The target was a PTS EIIB type-1 domain-containing protein from Neiella.

Target sequence: MNEQDINAMISQLGGKSNINSVMACATNRLRFTLEQDEELDVQALTKLPCVNAVMQPQTKVVHLLLNEDASPWAAKLIAQLDN

Starting antibody Fv, numbered sequentially along each chain: VH: DVQLQESGPSLVKPSQTLSLTCSVTGDSITSQDWSWIRKFPGNRLEYMGYVAVEGKAAYNPSLKSRISITRDTSKNQYYLDLNSVTTEDTATYYCANFDLEYWGQGTLVTVSA VL: DIVLTQSPATLSVTPGNSVSLSCRASQSVENVLHWYQQKSHESPRLLIKYASTRVSGIPSRFSGSGSGTDFTLSINSVETEDFGMYFCQQSFLGPPTFGGGTKLEIK

Computed backbone of the complex, before any changes:
Amino acid sequence: MNEQDINAMISQLGGKSNINSVMACATNRLRFTLEQDEELDVQALTKLPCVNAVMQPQTKVVHLLLNEDASPWAAKLIAQLDN
Amino acid sequence: DVQLQESGPSLVKPSQTLSLTCSVTGDSITSQDWSWIRKFPGNRLEYMGYVAVEGKAAYNPSLKSRISITRDTSKNQYYLDLNSVTTEDTATYYCANFDLEYWGQGTLVTVSA
Amino acid sequence: DIVLTQSPATLSVTPGNSVSLSCRASQSVENVLHWYQQKSHESPRLLIKYASTRVSGIPSRFSGSGSGTDFTLSINSVETEDFGMYFCQQSFLGPPTFGGGTKLEIK
């Protein structure tokens, strides 16, 4: 997990203004709630080295399966999104 | 070693509320999302919904407003309430983690007059 | 909802022979397709996650392949403990859904 990957993930989810929340919802899964689905770049997200899968269980909700533990990712993302 | 165990009545009358408890050990209930699934006679499985890490629930639209999933973090338990049951709700009910990797043993609930 | 269609409904096999079980999705689920085994009076057991990743502790005779809409669970040299029901499950889009199952039985 590095700063470049964090920034790319935020950008490909539509930027800070498009992300309403992030959390670890399982050992290797991040859940994001979004303002708008149209800002989501699924193809770019699937190409990130840390991302094994992208899932949309409902509108404005995106899950990312990571190749490592999600909790450190969630903590870092929350810190970036909070300013 | 995460373990899940369903508990509750095995017989419920039509029009009543089916209420089940899942007791979780080996992990905190606030560490991930937790699910309910049911298996009907004839081997059809249905995902019912989950309670999220932040305490909100999400439900399969097929169950509409009949379902409620809640939790009690002090008891490390989460719950299923299914309102207005009919004989078509007869099934084996499972609790599981969100990724459906760890399952309880299941509990058969029969809805019968 | 994404419909998963499993075939065949029943597959009879002599122990020692190999089999393939099919799962077809009504639309692409990319690789977000999982396989479960369920024996009588037991809970489902996750075998393969994300199309091809074998879960720790699952014997190497089980393998998964496919992407998009066509998926296969392969069992090389079936053993007597392998008989039971097999389900596929998607979690790519909308509510998770399961296939109708394939019963693997002794020939």

None of these binders was made or assayed, so every structure and binding effect is a prediction.

The first variant changed VL V to W at position 32, in CDR-L1, and ranked far worse than the starting design. The valine had rested against target M55. With tryptophan, no reliable binding mode emerged, suggesting too little room for so large a ring.

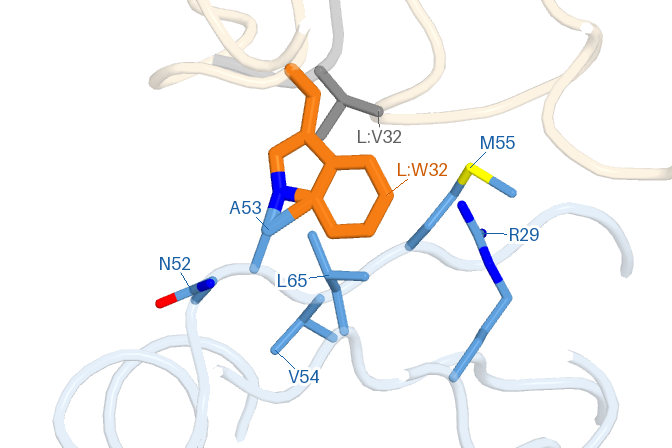
VL V to W at position 32 near target A53, V54 and M55, with the old side chain gray, the new one orange and target residues blue. Throughout, dashed lines are the polar contacts of just the one model drawn; some don't hold up in repeat predictions, and the text doesn't count them.

With VH E to R at position 54, in CDR-H2, predicted affinity fell sharply. The glutamate had lain against target M23 and formed a salt bridge with target R31. Arginine probably turned that attraction into repulsion, and the complex could no longer be modelled with confidence.

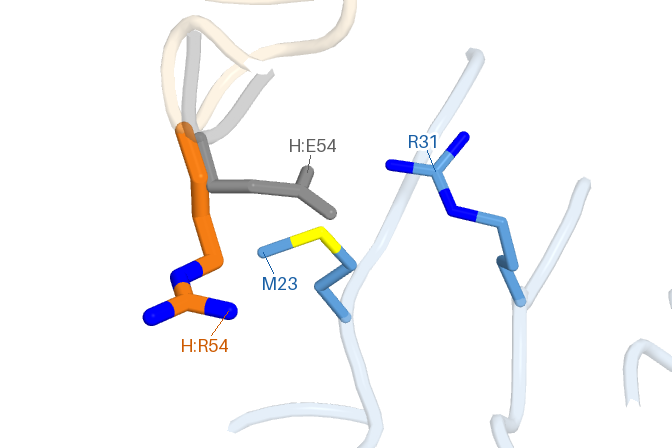
VH E to R at position 54, overlaid on the earlier pose beside target M23 and R31.

Mutating VL S to D at position 91, in CDR-L3, gave a much worse ranking. The serine had only grazed target M55, yet the variant had no dependable pose. A charge may have been costly to bury beside methionine, though such a faint contact explained little.

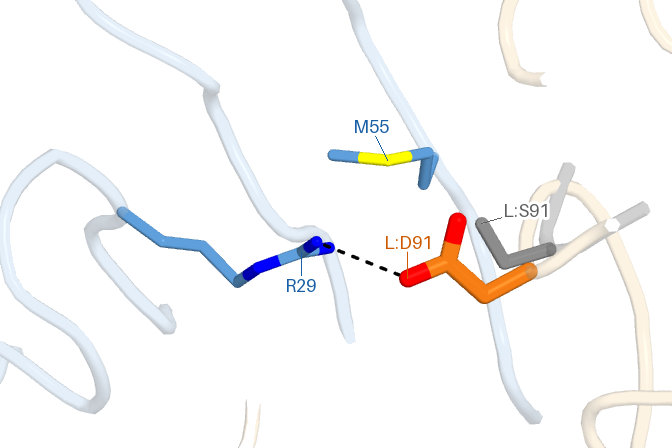
VL S to D at position 91, with target R29 and M55.

VH D to S at position 33, in CDR-H1, caused a large fall in predicted affinity. The aspartate had made a salt bridge with target R31 and a backbone-to-backbone hydrogen bond with target C25. Serine retained the backbone groups but not the charge, so the lost salt bridge was the likelier reason the pose became uncertain.

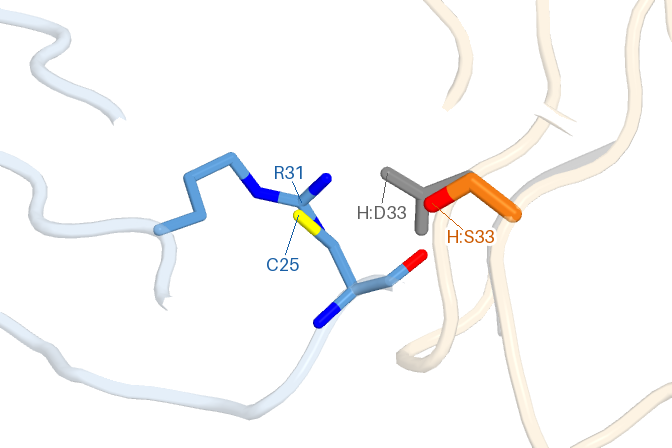
VH D to S at position 33, superimposed on the earlier pose near target C25 and R31.

Changing VL N to E at position 31, in CDR-L1, left the ranking about level. The asparagine had brushed target N52 and A53, while glutamate made no lasting contact. Little seemed to depend on this side chain, and the starting design remained the best so far.

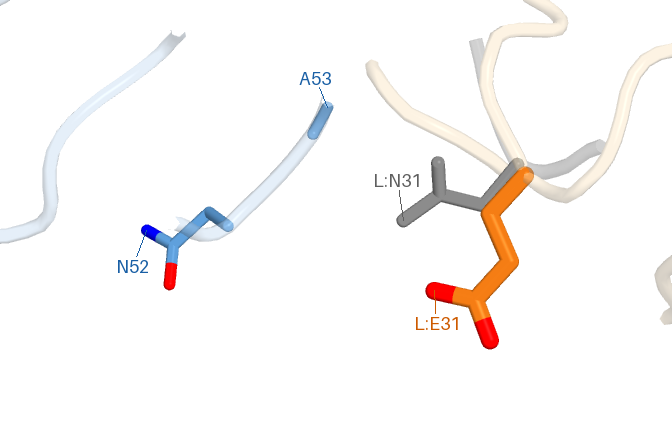
VL N to E at position 31, with target N52 and A53.

The variant with VL V to Y at position 32 ranked far worse. The valine's contact with target M55 gave way to an unreliable pose, as it had with tryptophan. Both results pointed to a space too tight for aromatic side chains.

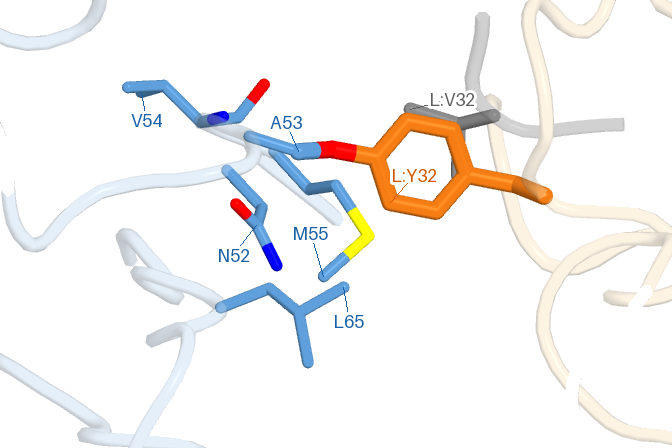
VL V to Y at position 32, near target A53, V54, M55 and L65.

After VL V to N at position 32, predicted affinity was essentially unchanged. Asparagine traded the contact with target M55 for a hydrogen bond to the backbone of target V54, and VL F92 gained contact with target V42. Size therefore seemed to matter more here than polarity. The mutation was not kept.

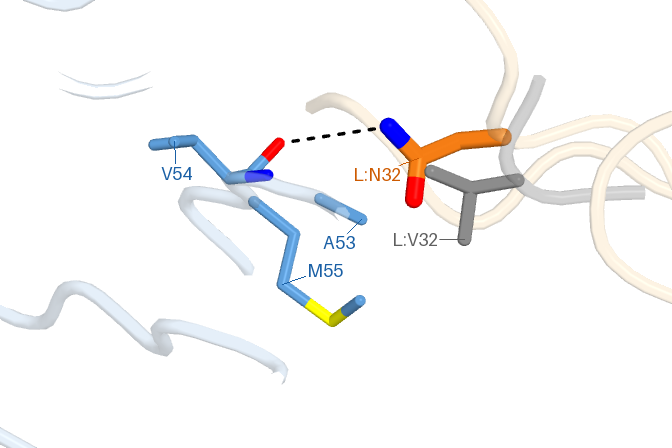
VL V to N at position 32, with target A53, V54 and M55.

VH Y to K at position 50, in CDR-H2, lowered predicted affinity steeply. The tyrosine had made only light contact with target R31 and Q58, and the lysine variant had no trustworthy pose. A positive charge near target R31 may have been repelled, or the ring may have supported the neighbouring loops.

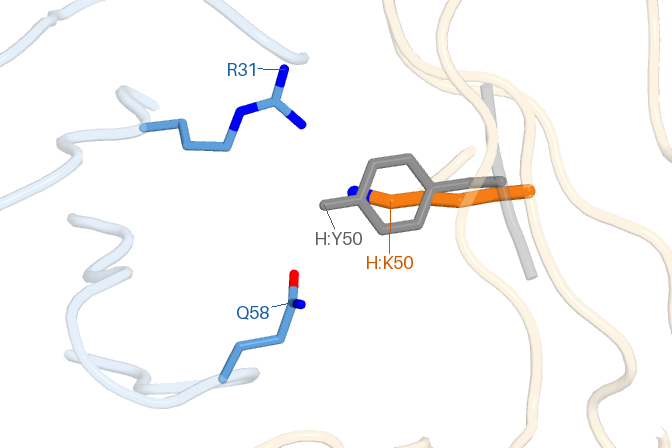
VH Y to K at position 50, with target R31 and Q58.

Replacing VH D with Y at position 33 ranked far worse. Tyrosine could not reproduce the salt bridge to target R31, and the binding mode was left in doubt. Since small serine and bulky tyrosine fared alike, the missing negative charge was the simplest shared explanation.

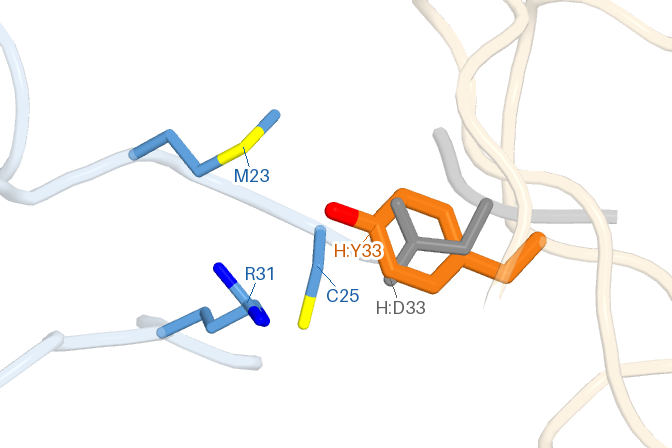
VH D to Y at position 33, near target M23, C25 and R31.

The next variant combined VH A to T at position 52 with VH V to I at position 53, both in CDR-H2, and predicted affinity rose greatly. Threonine sat against target R31, which alanine had hardly reached. Isoleucine kept the valine's contacts with target M23 and C25, and VL F92 gained contact with target V42. The slightly larger side chains may have filled the space over the target's strands better, but their contributions could not be separated. This became the best design so far.

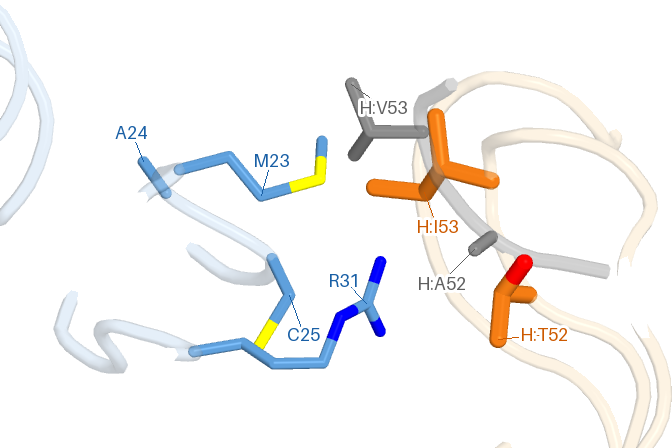
VH A to T at position 52 and V to I at position 53, with target M23, A24, C25 and R31.

VL L to D at position 93, in CDR-L3, ranked worse than the new best design. Leucine had lain against Q56 in a target loop, whereas aspartate scarcely reached it. The loss of nonpolar surface against the glutamine probably accounted for the decline, and leucine stayed.

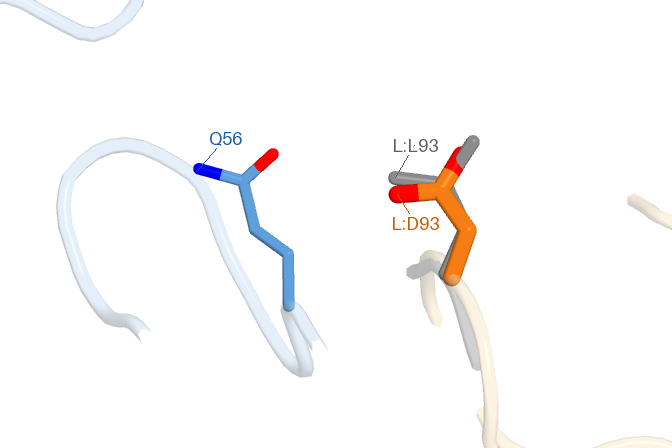
VL L to D at position 93, beside target Q56.

Predicted affinity rose with VH D to E at position 99, in CDR-H3. Glutamate preserved the salt bridge to target R29 and also pressed against that residue, although VH F98 lost its own contact with it. The extra methylene plausibly let the acid meet the arginine more comfortably. The mutation was carried forward.

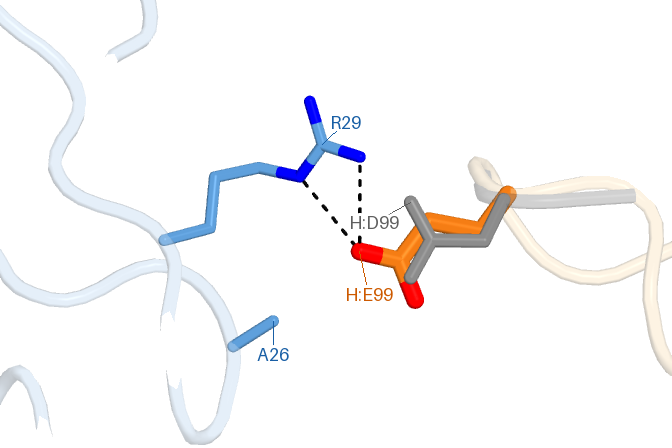
VH D to E at position 99, with target A26 and R29.

The mutation of VL E to Y at position 30, in CDR-L1, ranked better. Glutamate had only skimmed V42 and T46 on a target helix, while tyrosine settled against both. A broad ring likely suited the valine and the threonine's methyl group better than a charge did. It joined the best design so far.

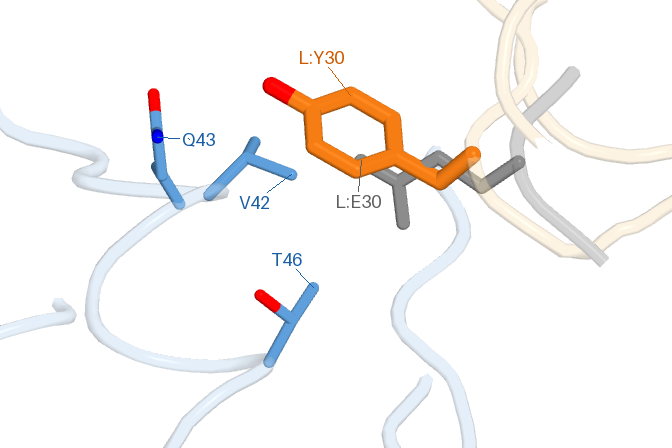
VL E to Y at position 30, with target V42, Q43 and T46.

With VL F to D at position 92, in CDR-L3, the ranking was much worse. Phenylalanine had covered target V42 and V54 while its backbone hydrogen-bonded to that of target Q56. No convincing pose remained with aspartate, presumably because a small charged group could not cover this hydrophobic patch.

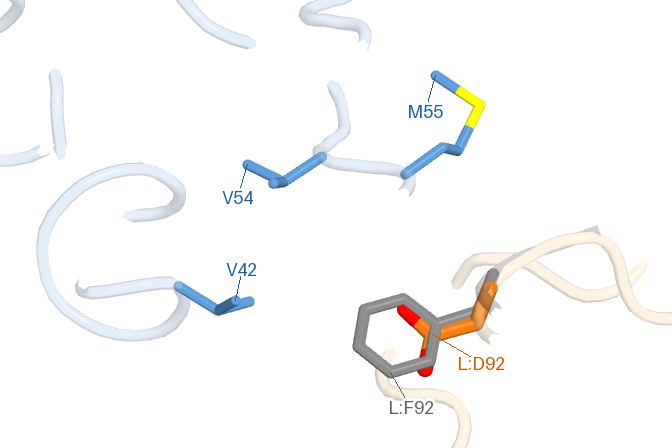
VL F to D at position 92, placed on the earlier pose near target V42, V54 and M55.

VL P to D at position 95, also in CDR-L3, made no appreciable difference to predicted affinity. Both residues made only glancing contact with target P57, suggesting a peripheral position. VH T52 lost its contact with target R31 without an evident net penalty. Proline was retained.

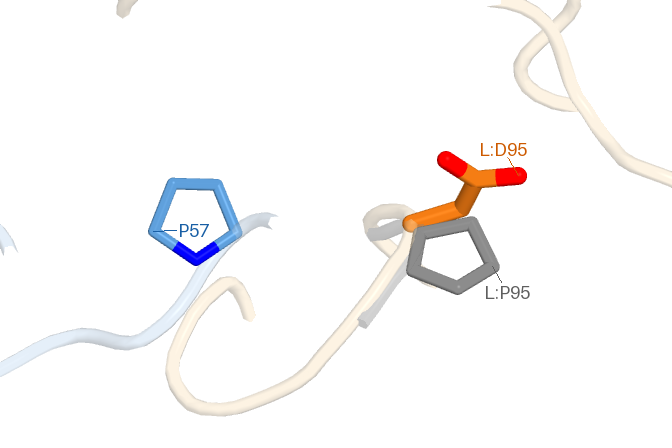
VL P to D at position 95, beside target P57.

The best design overall carried VH T52, I53 and E99 and VL Y30. It ranked far better than the start, and its interface was predicted with confidence.

Final sequence: VH: DVQLQESGPSLVKPSQTLSLTCSVTGDSITSQDWSWIRKFPGNRLEYMGYVTIEGKAAYNPSLKSRISITRDTSKNQYYLDLNSVTTEDTATYYCANFELEYWGQGTLVTVSA VL: DIVLTQSPATLSVTPGNSVSLSCRASQSVYNVLHWYQQKSHESPRLLIKYASTRVSGIPSRFSGSGSGTDFTLSINSVETEDFGMYFCQQSFLGPPTFGGGTKLEIK

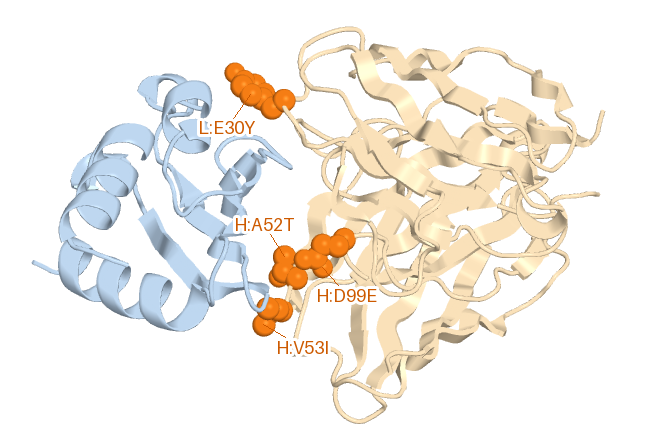
The final complex, with the target pale blue, the binder pale orange and side chains that differ from the start as orange spheres.

For this target, the predictions favored acidic side chains facing its strand arginines: VH D33 and E54 for target R31, and VH position 99 for target R29, where glutamate outranked aspartate. Nearby, they favored VH T52 and I53 as a pair, against target R31 and C25.

On VL, they favored aromatic rings at positions 30 and 92 to cover target V42, T46 and V54, leucine at 93 against target Q56, and a compact residue at 32 beside target M55. The backbones of VL F92 and G94 hydrogen-bonded to that of target Q56. VL Y50 hydrogen-bonded to target R29 and lay against target A53, M55 and L65, while VH F98 met target H63, though neither binder position was varied.

The predictions disfavored removing the acid at VH 33, placing positive charge at VH 50 or 54, crowding VL 32 with a ring, and putting aspartate at VL 91, 92 or 93. Acids were tolerated at VL 31 and 95, but brought no predicted gain.